Mutating a nanobody against a Campylobacter PIN-like domain

A tyrosine on one of the target's strands is the landmark of this site, with nonpolar side chains and charged groups around it. The target is a PIN-like domain-containing protein from Campylobacter, possibly one domain of the full protein, and the binder is a nanobody of 114 residues. All structures and binding effects described here come from computer prediction, with no laboratory measurement behind them.

Target sequence: MKAYLIDAENVSPHNFFKNYKVKKEEKNIFYIVGNSHLHFNTRCLKILSKTKYEIFTFDHPSKDYADKIILTLLGILATKKKITDIYIISNDKIFENLEYMYEFFGKEIHLIHIQKEEPFFLKHEKDIIKLLEKAKTKSEFHTLLQKTYQKAATNIYRFIKMNRSELLKTLENA

Starting nanobody: QVQLVESGGGLVQAEGSLRLSCLVSGDTSDVDSIGWYRQAPGKQREFVARIVDEVFINYADSVRGRFTISKDNSKKTLYLQMGSLQPEDTAVYYCRLHKKGRYWGQGTQVTVSS

The two are predicted to dock like this:
Amino acid sequence: MKAYLIDAENVSPHNFFKNYKVKKEEKNIFYIVGNSHLHFNTRCLKILSKTKYEIFTFDHPSKDYADKIILTLLGILATKKKITDIYIISNDKIFENLEYMYEFFGKEIHLIHIQKEEPFFLKHEKDIIKLLEKAKTKSEFHTLLQKTYQKAATNIYRFIKMNRSELLKTLENA
Amino acid sequence: QVQLVESGGGLVQAEGSLRLSCLVSGDTSDVDSIGWYRQAPGKQREFVARIVDEVFINYADSVRGRFTISKDNSKKTLYLQMGSLQPEDTAVYYCRLHKKGRYWGQGTQVTVSS
């Protein structure tokens, strides 16, 4: 059995779950730790509905509070014979150097870093500018962005409007 | 039941580039992680780069931006593209795979001269 510890104060659960592949023959358990304002999209809920999970929420303002809960869960999981592999989803360096979990308790730790997405505009600037050149209106441009980048389109448009508004001056609604 | 063979090590001048390969033989189903570690003379073996659960890539801070890990599943080969090499990168580089246990390659020597 594999346990997944998600540091929701450090990483968005949906950024992990969008790449997570459900394994039919494995029993996985998820422990999700974050403040009481946790957000889950429908993909997260669909995956969790097929798995065993526990959610630990708190209202404490310290970001280190999630780290304390996760480290406590590691201690509990160290006593569970059925759990051989523990995945920690966090960019926090406090979870590095956990080799002693294997040495003392036989638990392999798999640390997963979730890279912050770079703004899609910066990554895809040439292609976005080509879309801009094809559009005659702001509405057409937004539609082309939605067609090409789907979930990212709103963020790309907002970034351009806030930071590169000169690019939109070539576009008219009339 | 899994064997790992590294290749591509050698001598290279500072600021140079090198690509390491790790050929994986045996049953590659249900792999939890595959990656690269290194050990400099007189030092402990340290993490370099890793692919976890087929999709999640981690790098050590000392190599981030200079090294790129990738794999080709059709060739059963893990790669480490190393750029902007420095003398401090001199080490034996090991391929590591985890699948209900740890598997290590024999290592390949990388020497970076000034």
């Amino acid at each position: 059995m594999k346990a997944y510890l998600i540091d929701a104060e450090n990483v968005s659960p949906h950024n992990f779950f969008k790449n997570y592949k459900v394994k039919k023959e494995e029993k996985n358990i998820f422990y999700i730790v974050g403040n009481s304002h946790l957000h889950f999209n429908t993909r997260c809920l669909k995956i969790l509905s097929k798995t065993k999970y526990e959610i630990f929420t708190f209202d404490h303002p310290s970001k280190d509070y999630a780290d304390k809960i996760i480290l406590t869960l590691l201690g509990i999981l160290a006593t569970k014979k059925k759990i051989t592999d523990i995945y920690i989803i966090s960019n926090d360096k406090i979870f590095e150097n956990l080799e002693y979990m294997y040495e003392f308790f036989g638990k392999e730790i798999h640390l997963i870093h979730i890279q912050k997405e770079e703004p899609f505009f910066l990554k895809h600037e040439k292609d976005i500018i080509k879309l801009l050149e094809k559009a005659k209106t702001k509405s057409e441009f937004h539609t082309l962005l939605q067609k090409t980048y789907q979930k990212a389109a709103t963020n790309i448009y907002r970034f351009i409007k806030m930071n590169r508004s000169e690019l939109l001056k070539t576009l008219e609604n009339a | 039941q899994v064997q790992l063979v590294e290749s591509g090590g050698g001598l290279v001048q500072a600021e140079g580039s090198l690509r390491l390969s790790c050929l994986v033989s045996g049953d590659t189903s249900d792999v939890d992680s595959i990656g690269w570690y290194r050990q400099a003379p007189g030092k402990q073996r340290e993490f370099v780069a890793r692919i976890v659960d087929e999709v999640f890539i981690n790098y050590a801070d000392s190599v981030r931006g200079r090294f790129t890990i990738s794999k080709d599943n059709s060739k059963k080969t893990l790669y480490l593209q190393m750029g902007s090499l420095q003398p401090e990168d001199t080490a034996v580089y090991y391929c590591r795979l985890h699948k209900k246990g740890r598997y290590w390659g024999q290592g390949t020597q990388v020497t970076v001269s000034s």

Numbering is sequential along each chain rather than following an antibody scheme. The landmark is target Tyr87, which meets binder Asp32 in CDR1 and Val52 in CDR2. Each step makes one mutation in the parent, meaning the best design so far, and is compared with it.

Step 1. What does R96N do in CDR3?

Result: Computed binding goes down. Binder Arg96 forms a salt bridge with target Glu108, and with asparagine there the model cannot place the nanobody confidently. A short, neutral side chain probably cannot replace that long-reaching positive charge. The parent stays.

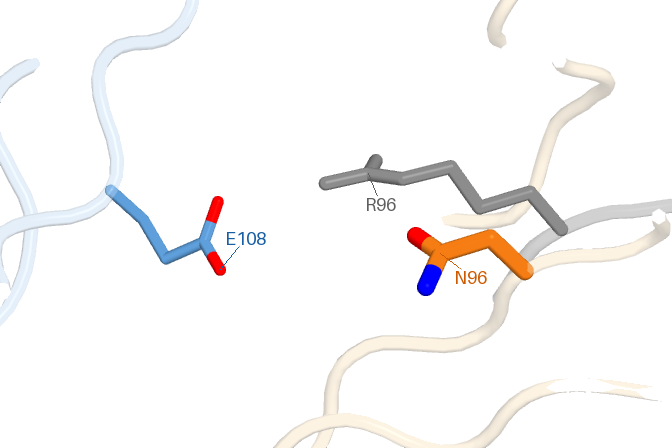
R96N beside target Glu108, with the old side chain in gray, the new one in orange and target residues in blue. Here and below, any dashes link polar atoms that lie close in one sampled model; the description keeps to bonds found in a majority of the models.

Step 2. How does D53Y in CDR2 fare?

Result: The mutant is a poorer predicted binder and is dropped. Binder Asp53 makes a salt bridge with target Lys23, while the tyrosine version has no reliable docked structure. The ring may be awkward to fit, although this step alone cannot separate added bulk from lost charge.

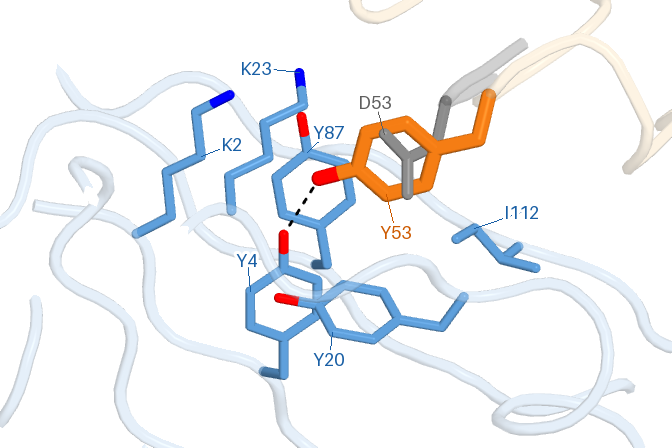
D53Y with target residues including Tyr20, Lys23 and Tyr87.

Step 3. What follows from N58Y, also in CDR2?

Result: A large predicted loss, so the parent stands. Binder Asn58 hydrogen-bonds to the backbone of target Leu111 and His113 and rests against His113. The mutant's placement is uncertain, but a bulky ring is unlikely to reproduce the close fit of a small amide against a backbone.

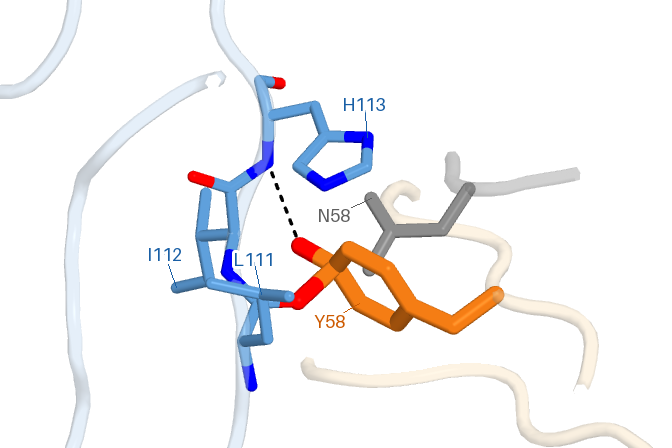
N58Y near target Leu111, Ile112 and His113.

Step 4. And N58D at the same position?

Result: Computed binding falls sharply, with no trustworthy model of the complex. Aspartate is about the size of asparagine, but it is charged and its side chain cannot donate a hydrogen bond. Both substitutions suggest that the backbone of target Leu111 and His113 needs the amide's chemistry as well as its shape. Asn58 stays.

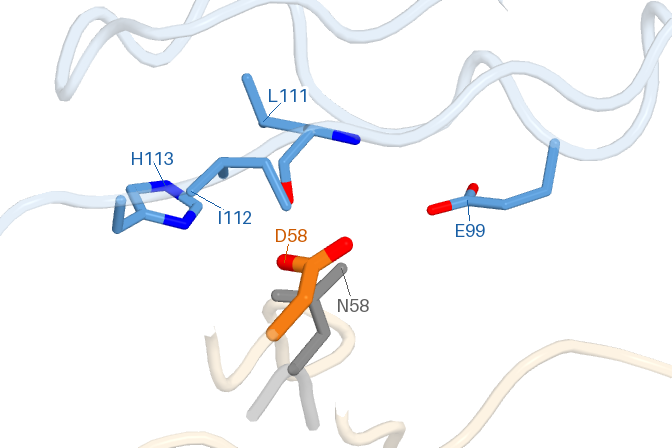
N58D near target Glu99, Leu111, Ile112 and His113.

Step 5. What is the effect of R50N in CDR2?

Result: Computed binding goes up, and the mutant becomes the parent. Binder Arg50 only grazes target Leu111, and Asn50 makes no consistent contact. Elsewhere, binder Asp61 now lies near the like-charged target Glu96. These contacts do not explain the gain, though removing a long, charged side chain with no partner may let its neighbors settle.

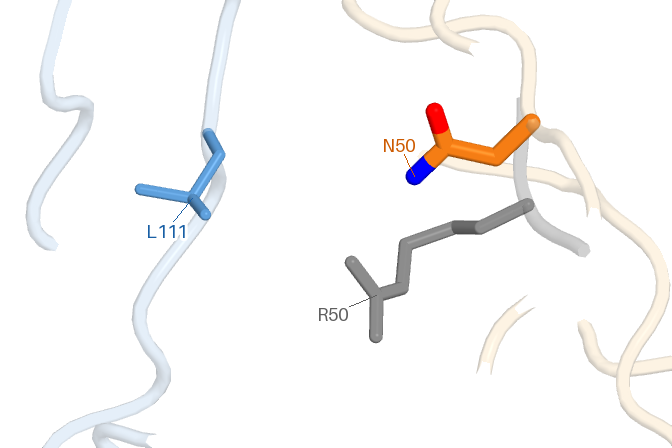
R50N beside target Leu111.

Step 6. What happens with V52P in CDR2?

Result: This is a much poorer predicted binder, and it is discarded. Binder Val52 nestles against target Tyr87 and Ile112, whereas the proline version cannot be docked with confidence. Proline restricts the backbone and lacks its amide hydrogen, so it may distort the loop as well as spoil the fit.

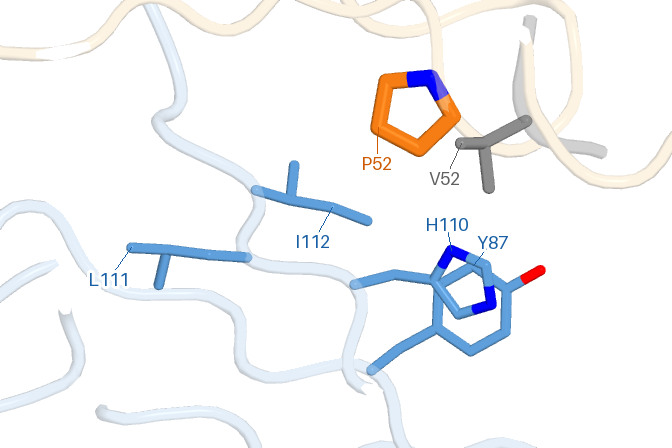
V52P with target Tyr87, His110, Leu111 and Ile112.

Step 7. How does D53L compare with the parent?

Result: A predicted gain, carried forward alongside R50N. In this parent, binder Asp53 has a hydrogen bond to target Tyr4 as well as its salt bridge with Lys23. Leucine gives up both and lies against target Tyr20 and Tyr87. Covering these rings with a nonpolar side chain is apparently worth more than polar contacts that compete with water.

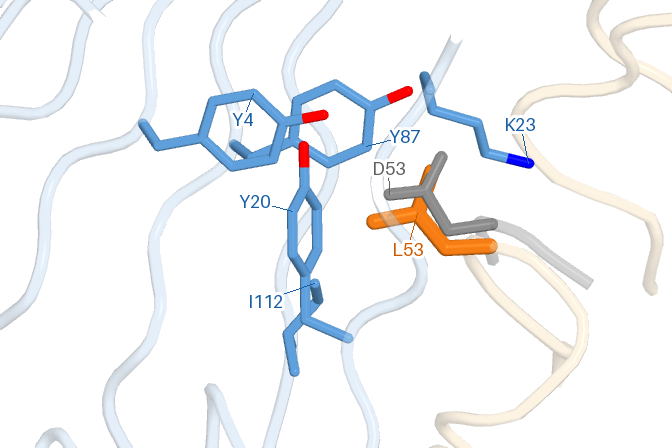
D53L among target Tyr4, Tyr20, Lys23, Tyr87 and Ile112.

Step 8. What does R102H do in CDR3?

Result: Computed binding goes down, so Arg102 is kept. This binder arginine forms salt bridges with target Glu99 and Glu108 and leans on target Tyr102. Histidine still touches the tyrosine, and contacts and hydrogen-bonds to Glu108, but both salt bridges are gone. Being shorter and mostly neutral, it likely suits this acidic patch less well. Binder Asp30 also ends up near the like-charged target Glu25.

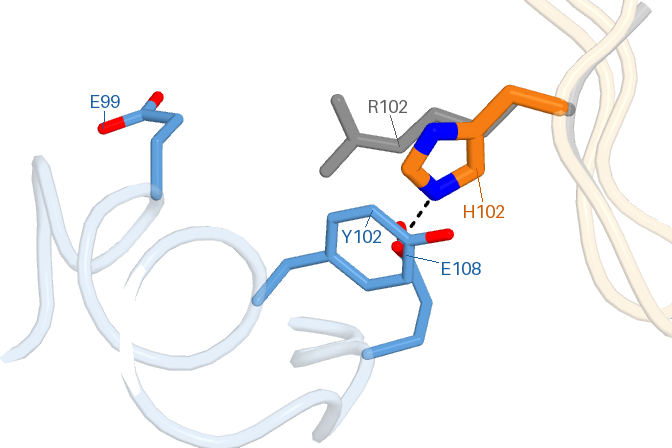
R102H with target Glu99, Tyr102 and Glu108.

Step 9. What comes of I57T in CDR2?

Result: Predicted binding is essentially unchanged, and the parent is retained. Binder Ile57 brushes target His113 and Gln115, and threonine brushes only His113. With so little contact, the polarity of this side chain seems to matter little.

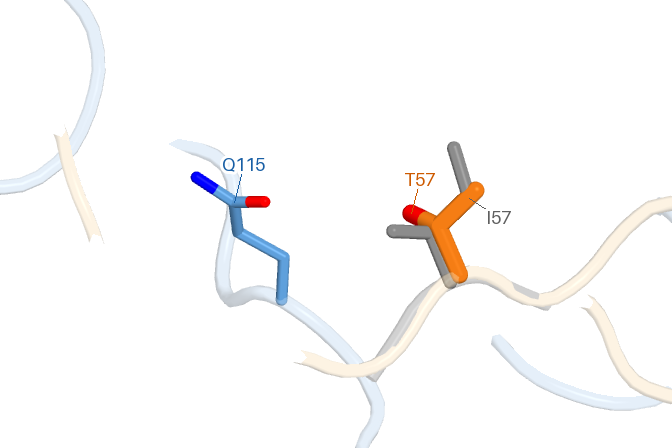
I57T near target Gln115.

Step 10. How does H98Y in CDR3 fare?

Result: The mutant is a better predicted binder and takes over as parent. Binder His98 hydrogen-bonds to target Asp85 and sits against Glu108 and His110, and tyrosine keeps the same partners. No new contact accounts for the gain. The larger ring may cover the surface more fully, or its hydroxyl may reach Asp85 at a better angle.

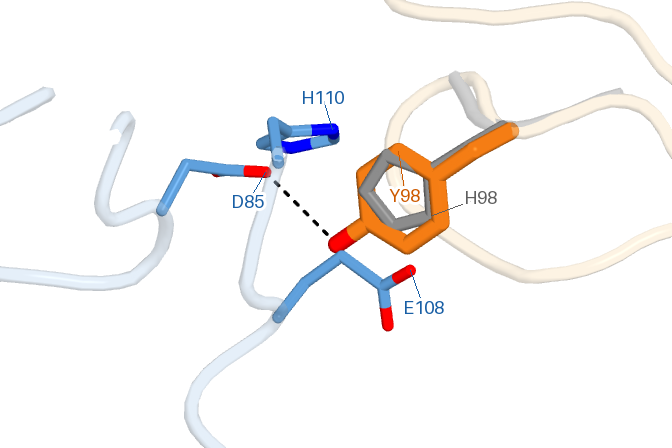
H98Y with target Asp85, Glu108 and His110.

Step 11. What about V52L in CDR2?

Result: A predicted loss, and Val52 remains. Leucine keeps target Ile112 but trades Tyr87 for His110. Binder Asn58 also loses its hydrogen bond to the Leu111 backbone and its packing against His113. The longer side chain may nudge CDR2 out of position. Taken with the proline, this points to a spot that fits valine's compact shape.

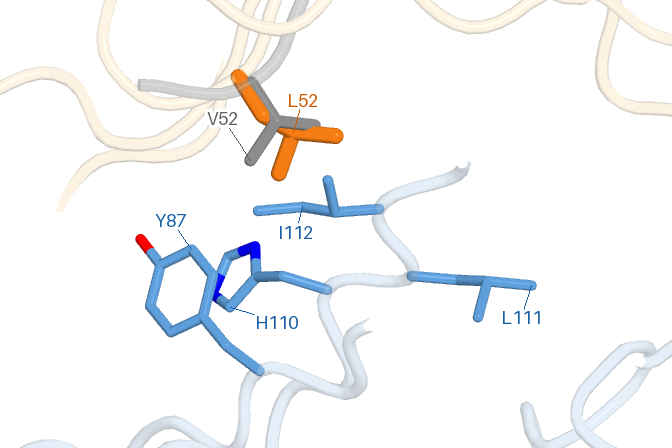
V52L with target Tyr87, His110, Leu111 and Ile112.

Step 12. What does R96N do in the present parent?

Result: Computed binding drops, as it does in step 1, and Arg96 stays. The salt bridge with target Glu108 disappears, Asn96 finds no lasting partner, and binder Tyr98 loses its hydrogen bond to target Asp85. The arginine may therefore steady its CDR3 neighbor as well as supply charge.

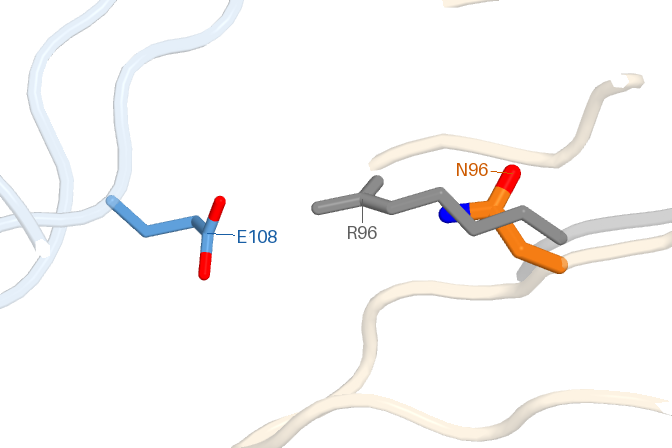
R96N beside target Glu108.

Step 13. How does L53Y compare?

Result: Tyrosine makes a poorer predicted binder than leucine and is set aside. It keeps target Tyr20 and Tyr87, adds packing against Tyr4 and hydrogen-bonds to Tyr4 and Tyr87. Binder Asp61 also gains packing against target Lys93. However, binder Val52 loses target Tyr87, and binder Asp32 loses target His110. The ring seems to win its contacts at its neighbors' expense, which would also fit step 2.

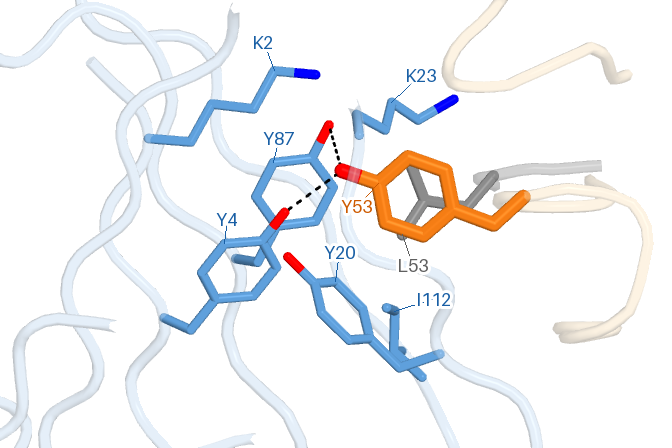
L53Y with target residues including Tyr4, Tyr20 and Tyr87.

Step 14. What is the effect of D30K in CDR1?

Result: Computed binding goes down steeply, so Asp30 is kept. It makes only slight contact with target Lys23, and the new lysine holds no stable contact. Binder Asp32 gains a salt bridge with Lys23, exchanges the like-charged target Asp85 for Glu26 as a neighbor, and leaves His110. Binder Asn58 stops packing against target His113. Reversing a charge near Lys23 may shift the whole nanobody, though the local contact alone does not explain so large a loss.

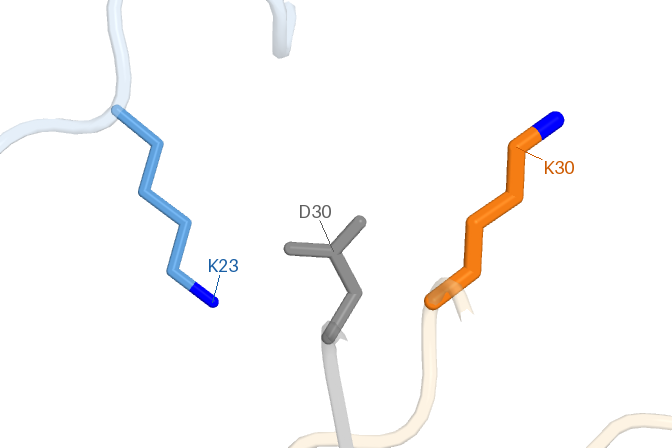
D30K near target Lys23.

Step 15. What happens with Y59D in CDR2?

Result: Computed binding holds about level, and the parent stays. Binder Tyr59 scarcely reaches target His113, and aspartate has no regular contact. Binder Asp61 is no longer close to target Glu96, with no evident benefit.

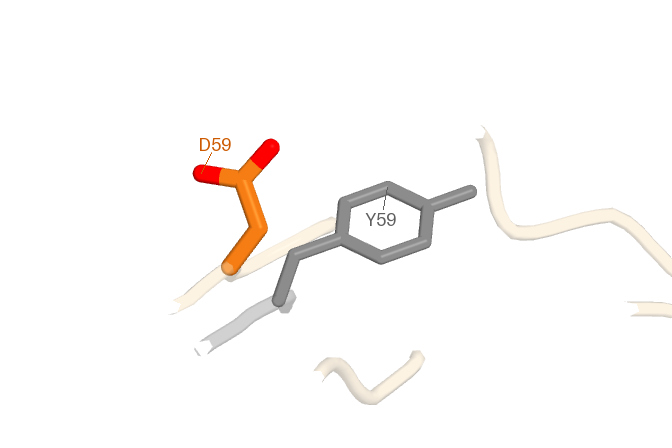
Y59D, with no target residue close enough to be drawn.

The best design overall carries R50N, D53L and H98Y. It is a far better predicted binder than the start, and its interface is modelled with confidence.

Final nanobody: QVQLVESGGGLVQAEGSLRLSCLVSGDTSDVDSIGWYRQAPGKQREFVANIVLEVFINYADSVRGRFTISKDNSKKTLYLQMGSLQPEDTAVYYCRLYKKGRYWGQGTQVTVSS

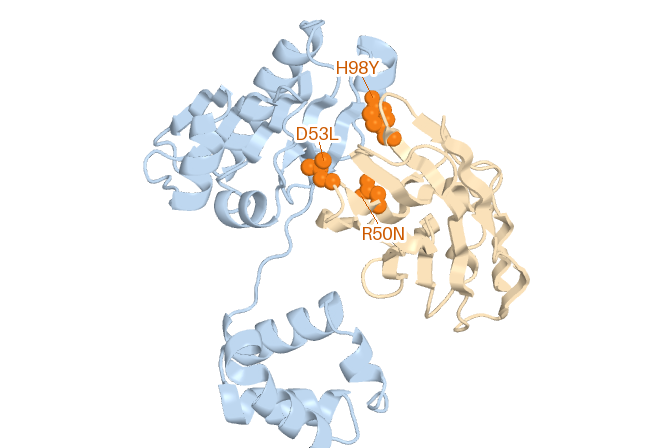
The whole final complex, with the target in pale blue, the binder in pale orange and the side chains that differ from the start as orange spheres.

What does this target want from a binder? The predictions favor modestly sized nonpolar side chains in CDR2: Val52 against target Tyr87 and Ile112, and Leu53 against target Tyr20 and Tyr87. They favor the amide of binder Asn58 at the backbone of target Leu111 and His113, and asparagine over arginine at binder position 50. In CDR3 they favor Arg96 for target Glu108, Arg102 for target Glu99 and Glu108, and Tyr98 reaching target Asp85.

Several other binder residues contribute contacts but are never mutated here. Val55 touches target Asn19, and Phe56 covers target Phe16, Asn19, Ile112 and Ile114. Asp32 and Asp61 pair with target Lys2 and Lys93, respectively.

Binder positions 57 and 59 tolerate the one substitution tried at each. The predictions argue against proline or leucine at 52, tyrosine at 53, tyrosine or aspartate at 58, lysine at 30, and giving up the positive charge at 96 or 102.